# Shaping a minibinder for a cold-shock protein

The target is a cold-shock protein from Pseudomonadota, or possibly one domain of it. Its binding site lies mostly on strands, where nonpolar side chains sit among polar and largely acidic neighbours.

Target sequence: MAVVAKCIITNSEEGRGAFAIRADTDENVYFPMGITEALGLEEFEEVEAILIKNDRPDPAWKAIRARRMGTDEENDIDD

The binder has 66 residues and meets this site with two helices and an N-terminal loop.

Starting sequence: QRLASEETARIILGIYINAAERYYFLGGGEADRAVIRNLDGAVSRIRQRQPELFDRVLKDWLEENR

The predicted pose of the binder on its target:
């Protein structure tokens, strides 16, 4: 099941994707490198994302689409 | 180097402190430890880059929660 949530980027490093925290549930989120690089996600950015449950307990969620808050662009690529 | 907004800092620090309290004092488990690991760097960077914001947010949190 997919959900939409606001996430805050907590770590972003070139070539490794990004980690984030769901502001509403305090759960860890992984942003794949394709999404991270396409949007240029930086630490402390707020990102609205479509999340699915990860196949591992941590991070609990994986982003499959995302957009930076305050823009109309959306990345629907999951690298 | 990107800086946290006051709202972002409050969210990150609140989550971090609550997870630490659960893990160290209330018998929390691996989920709480994972949150601490995820946020440890971000909290350190807020404290380093924005010490006045960090101190204010922490003071406000303590007043609201004790």
């Amino acid at each position: 099941m997919a959900v939409v949530a606001k996430c805050i980027i907590t770590n972003s490093e070139e070539g490794r994707g990004a980690f984030a925290i769901r502001a509403d549930t305090d759960e860890n989120v992984y942003f794949p490198m394709g999404i991270t690089e396409a949007l240029g996600l930086e630490e402390f950015e707020e990102v609205e994302a479509i999340l699915i449950k990860n196949d591992r307990p941590d991070p609990a969620w994986k982003a499959i689409r995302a957009r930076r808050m305050g823009t109309d662009e959306e990345n629907d690529i999951d690298d | 180097q990107r800086l946290a907004s006051e709202e972002t800092a409050r969210i990150i620090l609140g989550i971090y402190i609550n997870a630490a309290e659960r893990y160290y004092f209330l018998g929390g488990g691996e989920a709480d430890r994972a949150v601490i690991r995820n946020l440890d760097g971000a909290v350190s960077r807020i404290r380093q880059r924005q010490p006045e914001l960090f101190d204010r947010v922490l003071k406000d949190w303590l007043e609201e929660n004790r």

All structures and binding effects here are computed, not measured. Each mutant is compared with the parent, meaning the best design so far.

## 1. T8L

Binder T8, in the first helix, rests against target I8 and F44. Does leucine here help or hurt?

It hurts predicted binding badly. No reliable bound structure emerges, so the cause is uncertain, but leucine may be too large for the space.

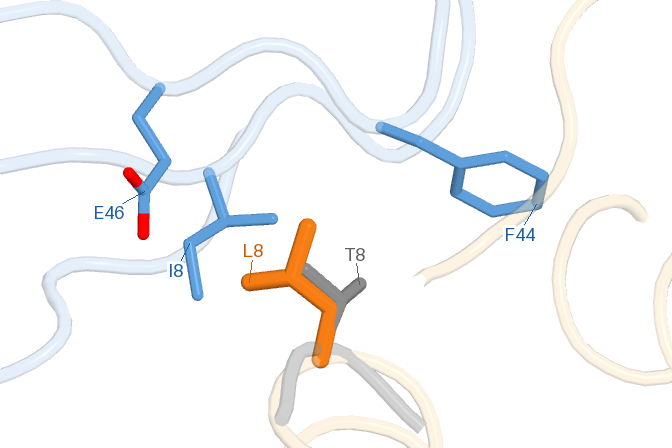
T8L near target I8, F44 and E46, with the old side chain gray, the new one orange and target residues blue. Each close-up shows one of several predicted models, with close polar atoms joined by dashes; some don't hold up in repeat predictions, and the text doesn't count them.

## 2. I12L

One turn along, binder I12 also touches target I8 and F44. Would you expect the I12L mutant to bind better or worse than the parent?

Better, by prediction, and I12L is carried forward. Leucine keeps both partners, while binder A42 loses contact with target F44. The contacts do not explain the gain, though moving the side chain's branch point may improve its fit or favor the helix.

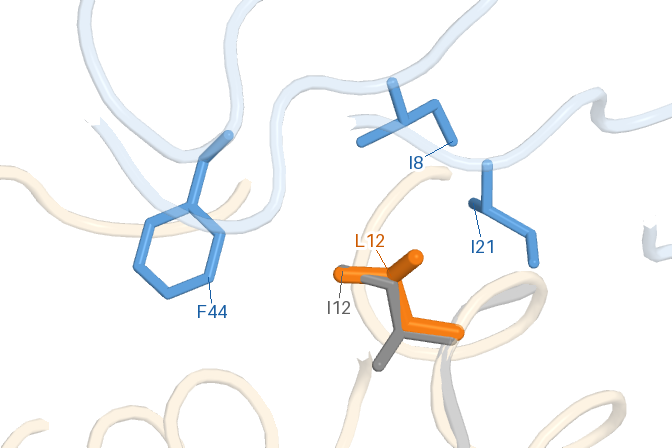
I12L beside target I8, I21 and F44.

## 3. I11V

Binder I11, in the first helix, lies against target I8. Does shortening it to valine raise binding?

It does not: predicted binding is about level, and the parent stays. Valine still reaches target I8, which suggests that isoleucine's extra carbon adds little.

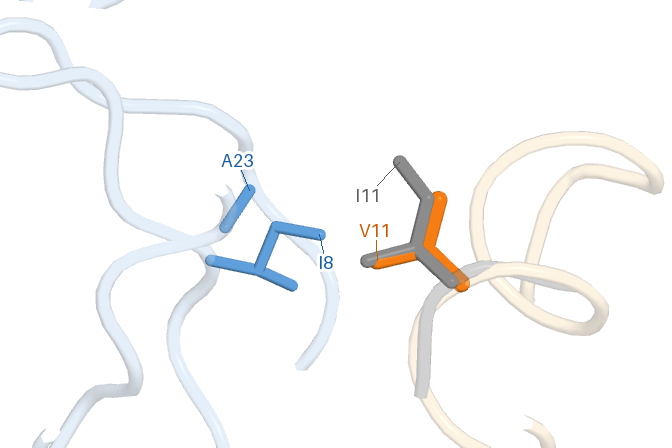
I11V with target I8 and A23.

## 4. V35T

In the second helix, binder V35 meets target I21. Does the similarly shaped threonine hurt or help?

It hurts greatly in the prediction, which cannot place the binder with confidence. Threonine swaps a methyl group for a hydroxyl, and burying that polar group against isoleucine probably costs hydrogen bonds to water without replacing them.

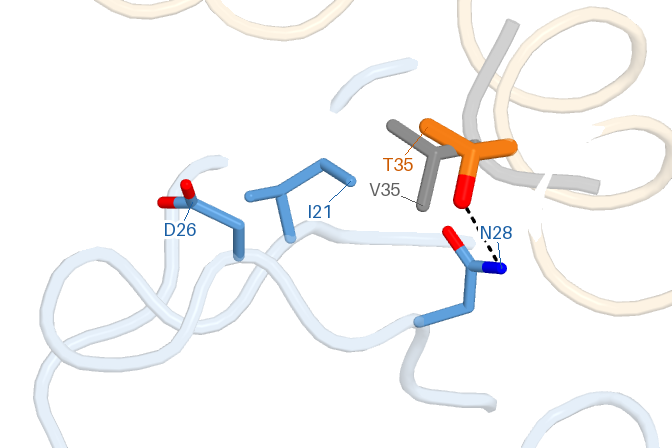
V35T near target I21, D26 and N28.

## 5. R2Y

Binder R2, in the N-terminal loop, lies along target E42, E43, F44 and E45. Is the tyrosine mutant a better or worse candidate to order?

Far worse: computed binding drops steeply, and there is no dependable complex to inspect. Three of those neighbours are glutamates, so losing the positive charge is a plausible cause.

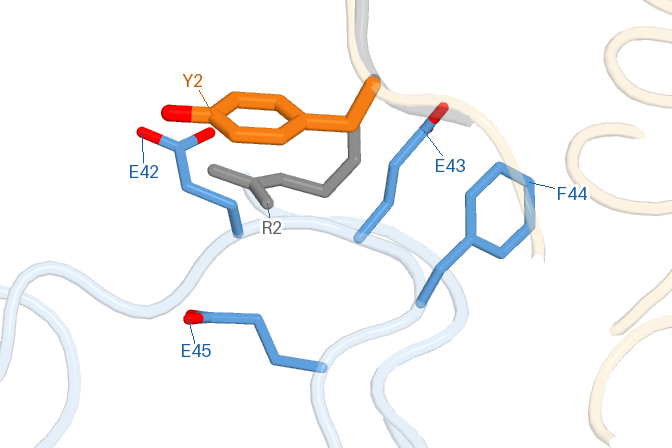
R2Y alongside target E42, E43, F44 and E45.

## 6. I15M

Binder I15, in the first helix, contacts target I21 and D26. Does methionine strengthen binding?

No, it lowers predicted binding. Methionine keeps both contacts and adds target A23, and binder R22 gains a salt bridge to target D26. However, binder V35 loses touch with target I21. The longer, more flexible side chain may disturb packing that matters more than the added contacts.

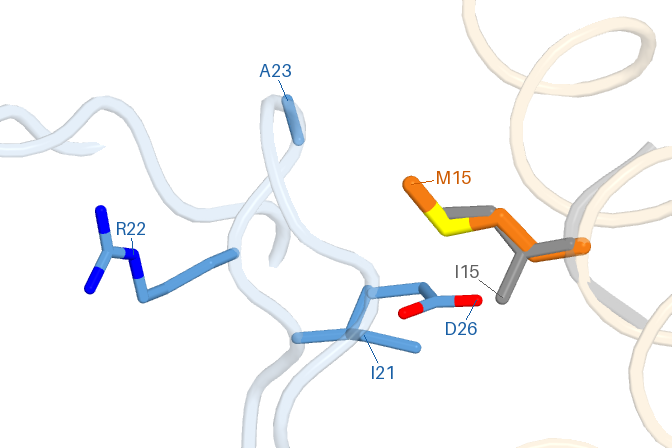
I15M among target I21, R22, A23 and D26.

## 7. R2E

The parent still has R2 stretched along target residues E42 through E45. Does a change to glutamate help or hurt?

It hurts the modelled binding. Glutamate touches target E42, E43 and F44 but no longer E45, and its negative charge sits close to that of E42. Repulsion probably contributes, and together with R2Y this suggests that the acidic patch prefers a positive partner.

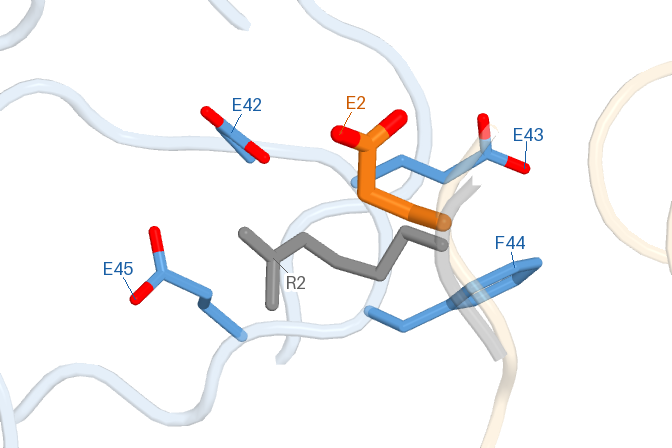
R2E alongside target E42, E43, F44 and E45.

## 8. T8W

Binder T8 sits against target I8 and F44. With tryptophan in its place, does the mutant bind better or worse than the parent?

It is predicted to bind much worse, with no trustworthy arrangement of the two chains. As with leucine, the likely trouble is bulk, which could hold the first helix away from the target.

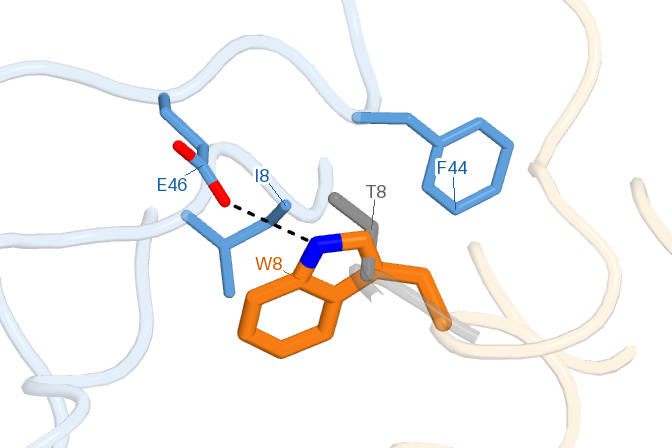
T8W near target I8, F44 and E46.

## 9. N38L

Binder N38, in the second helix, nestles against target T10 and N28, hydrogen bonding to both and to the backbone of target A20. Does leucine raise binding?

No, expected binding falls sharply, and the binder's placement becomes uncertain. Leucine is close to asparagine in size, but its side chain cannot hydrogen bond, so it would probably cover polar target groups without satisfying them.

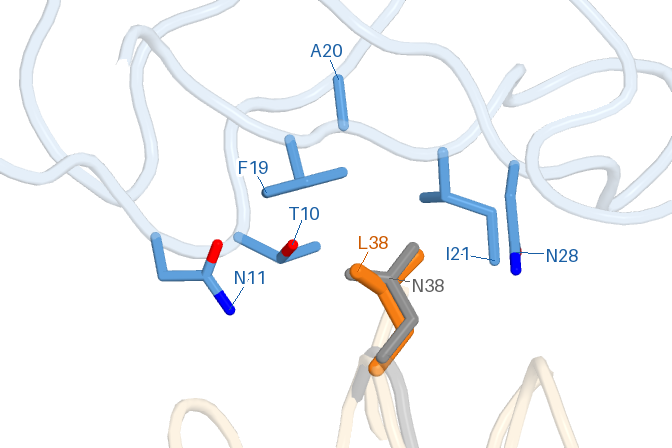
N38L with target T10, N11, F19, A20, I21 and N28.

## 10. L39K

Next along the helix, binder L39 presses on target T10 and I21. Does lysine hurt or help?

It hurts predicted binding severely, leaving no convincing bound structure. A charged group is costly to remove from water, and neither of these target residues offers an opposite charge, which likely accounts for the loss.

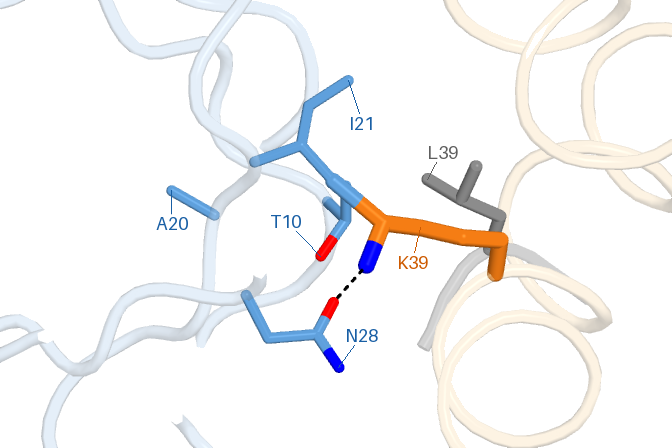
L39K near target T10, A20, I21 and N28.

## 11. R49Y

Binder R49, farther along the second helix, forms a salt bridge with target E43. If you ordered R49Y, should you expect better or worse binding?

Better: computed binding improves, and this mutant becomes the parent. Tyrosine makes no lasting contact with the target, while binder A42 regains its contact with target F44. A small shift in packing may be responsible, but the tyrosine's own contacts offer no explanation.

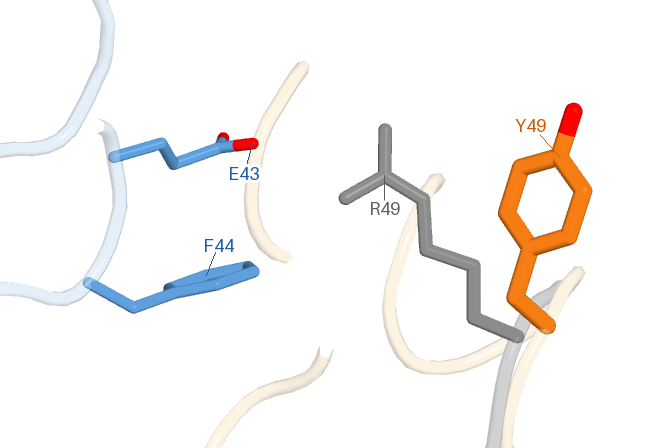
R49Y with target E43 and F44.

## 12. T8S

In this parent, binder T8 touches only target F44. Does serine increase binding?

No, it reduces predicted binding by a wide margin. Serine trades F44 for target I8 and hydrogen bonds to target E46. Binder S5 also bonds to E46, and binder I11 reaches target A23. These gains do not explain the loss. Perhaps a hydroxyl is poorly suited to this nonpolar spot, especially without threonine's methyl group to compensate.

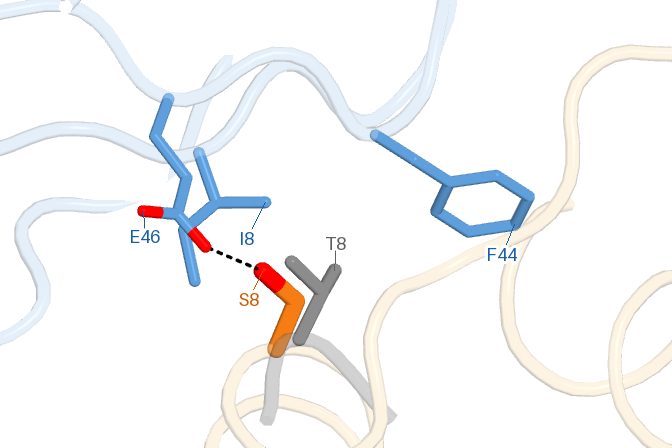
T8S near target I8, F44 and E46.

## 13. T8A

Binder T8 remains in place against target F44. Does alanine help or hurt?

It helps, according to the prediction, and T8A joins the parent. Alanine contacts target I8 instead of F44, and binder I11 gains target A23. The serine mutant has those same contacts, so the difference probably lies in chemistry: alanine is small, favors helices and has no hydroxyl to bury.

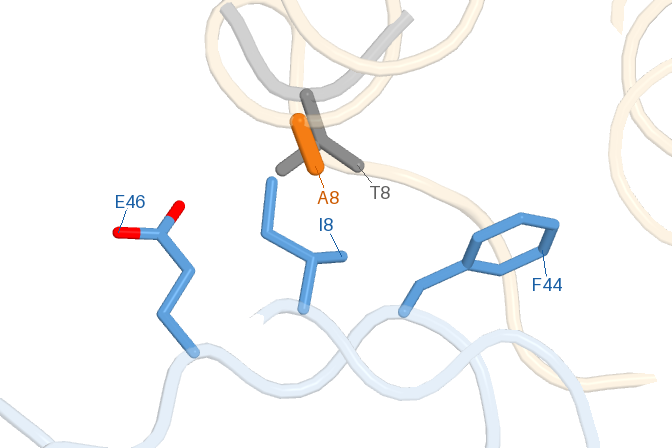
T8A near target I8, F44 and E46.

## 14. E21R and Y49R

Neither binder E21, in the first helix, nor binder Y49, in the second, holds a steady contact with the target. With both changed to arginine, would you expect this mutant to hold the target more or less tightly than the parent does?

More tightly, by prediction, and both changes are kept, undoing R49Y. The restored R49 forms its salt bridge to target E43, while R21 finds no regular target partner. Binder R2 gains contact with E43, binder Q1 loses its hydrogen bond to it, and binder A42 leaves target F44. A more positive binder may suit this acidic target, but neither change can be credited separately.

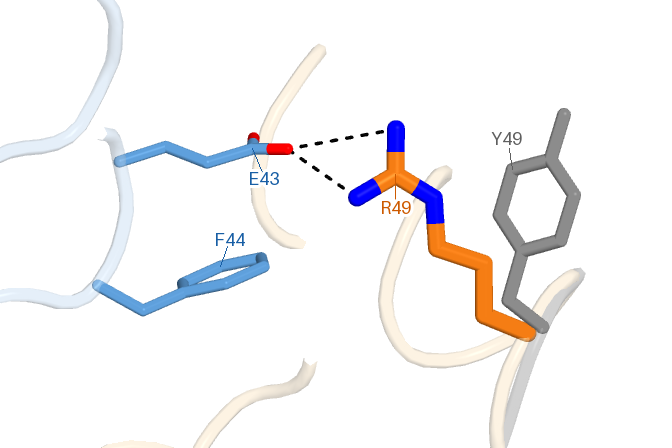
Y49R with target E43 and F44.

## 15. I11W

Binder I11 now touches target I8 and A23. Does tryptophan raise binding?

It does not; modelled binding goes down. Tryptophan keeps both partners, and binder R37 gains a salt bridge to target D58. Yet binder S5 loses its hydrogen bond to target E46, and binder A8 separates from target I8. The large ring may lift the start of the first helix.

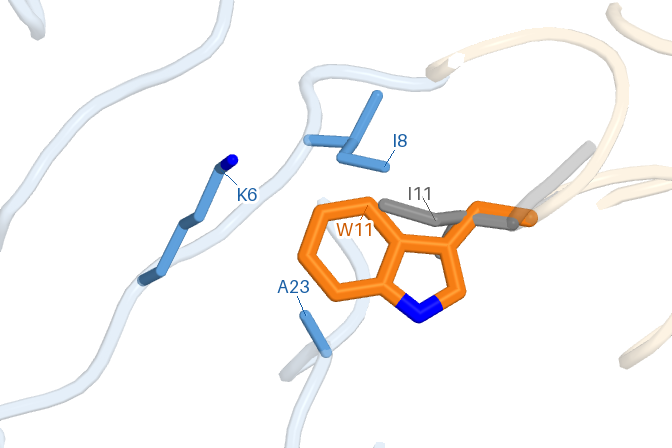
I11W beside target K6, I8 and A23.

## 16. N38A

Binder N38 still hydrogen bonds to target T10, N28 and the backbone of A20. Does alanine hurt or help?

It hurts predicted binding heavily. Alanine only grazes T10 and N28, and the hydrogen bonds vanish. Binder A34 also loses its backbone bond to target N28, while binder R2 and V35 lose their packing against target E43 and I21, respectively. Taken with N38L, this suggests that the asparagine's amide helps position the whole binder.

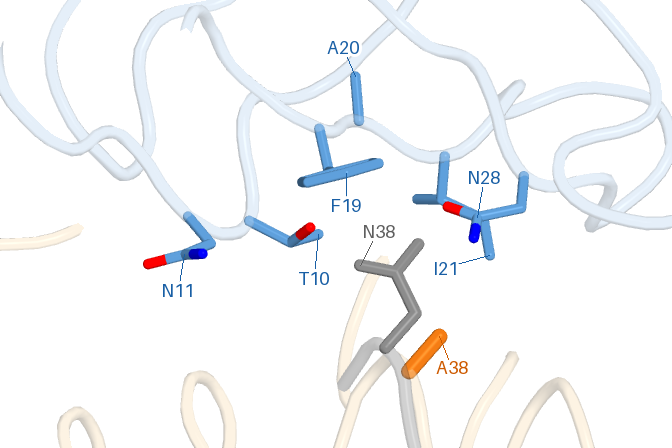
N38A with target T10, N11, F19, A20, I21 and N28.

## The best design and what the target wants

Mutant 14 ranks highest, with far better predicted binding than the start. It differs from the start by T8A, I12L and E21R.

Final sequence: QRLASEEAARILLGIYINAARRYYFLGGGEADRAVIRNLDGAVSRIRQRQPELFDRVLKDWLEENR

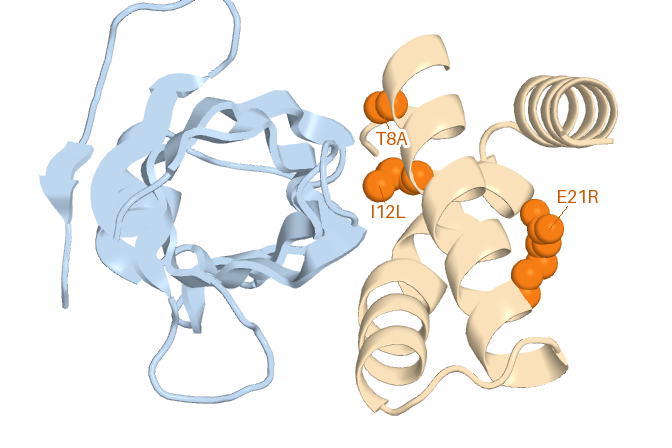
The final complex, with the target pale blue, the binder pale orange and side chains that differ from the start as orange spheres.

The predictions favor a closely fitting nonpolar face over target I8, I21 and F44. On the binder's first helix, that means alanine at position 8, isoleucine or valine at 11, leucine at 12 and isoleucine at 15. On the second, it means valine at 35 and leucine at 39. Beside this face, they strongly favor asparagine at binder position 38, bonding to target T10, N28 and the A20 backbone.

At the acidic edge around target E42, E43 and E45, the predictions favor arginine at binder position 2. Added positive charge elsewhere may help, although the salt bridge from binder position 49 appears dispensable.

The changes to avoid, on these predictions, are bulk or serine at binder position 8, tryptophan at 11, methionine at 15, polar or charged groups at 35 and 39, and loss of the amide at 38 or the positive charge at 2.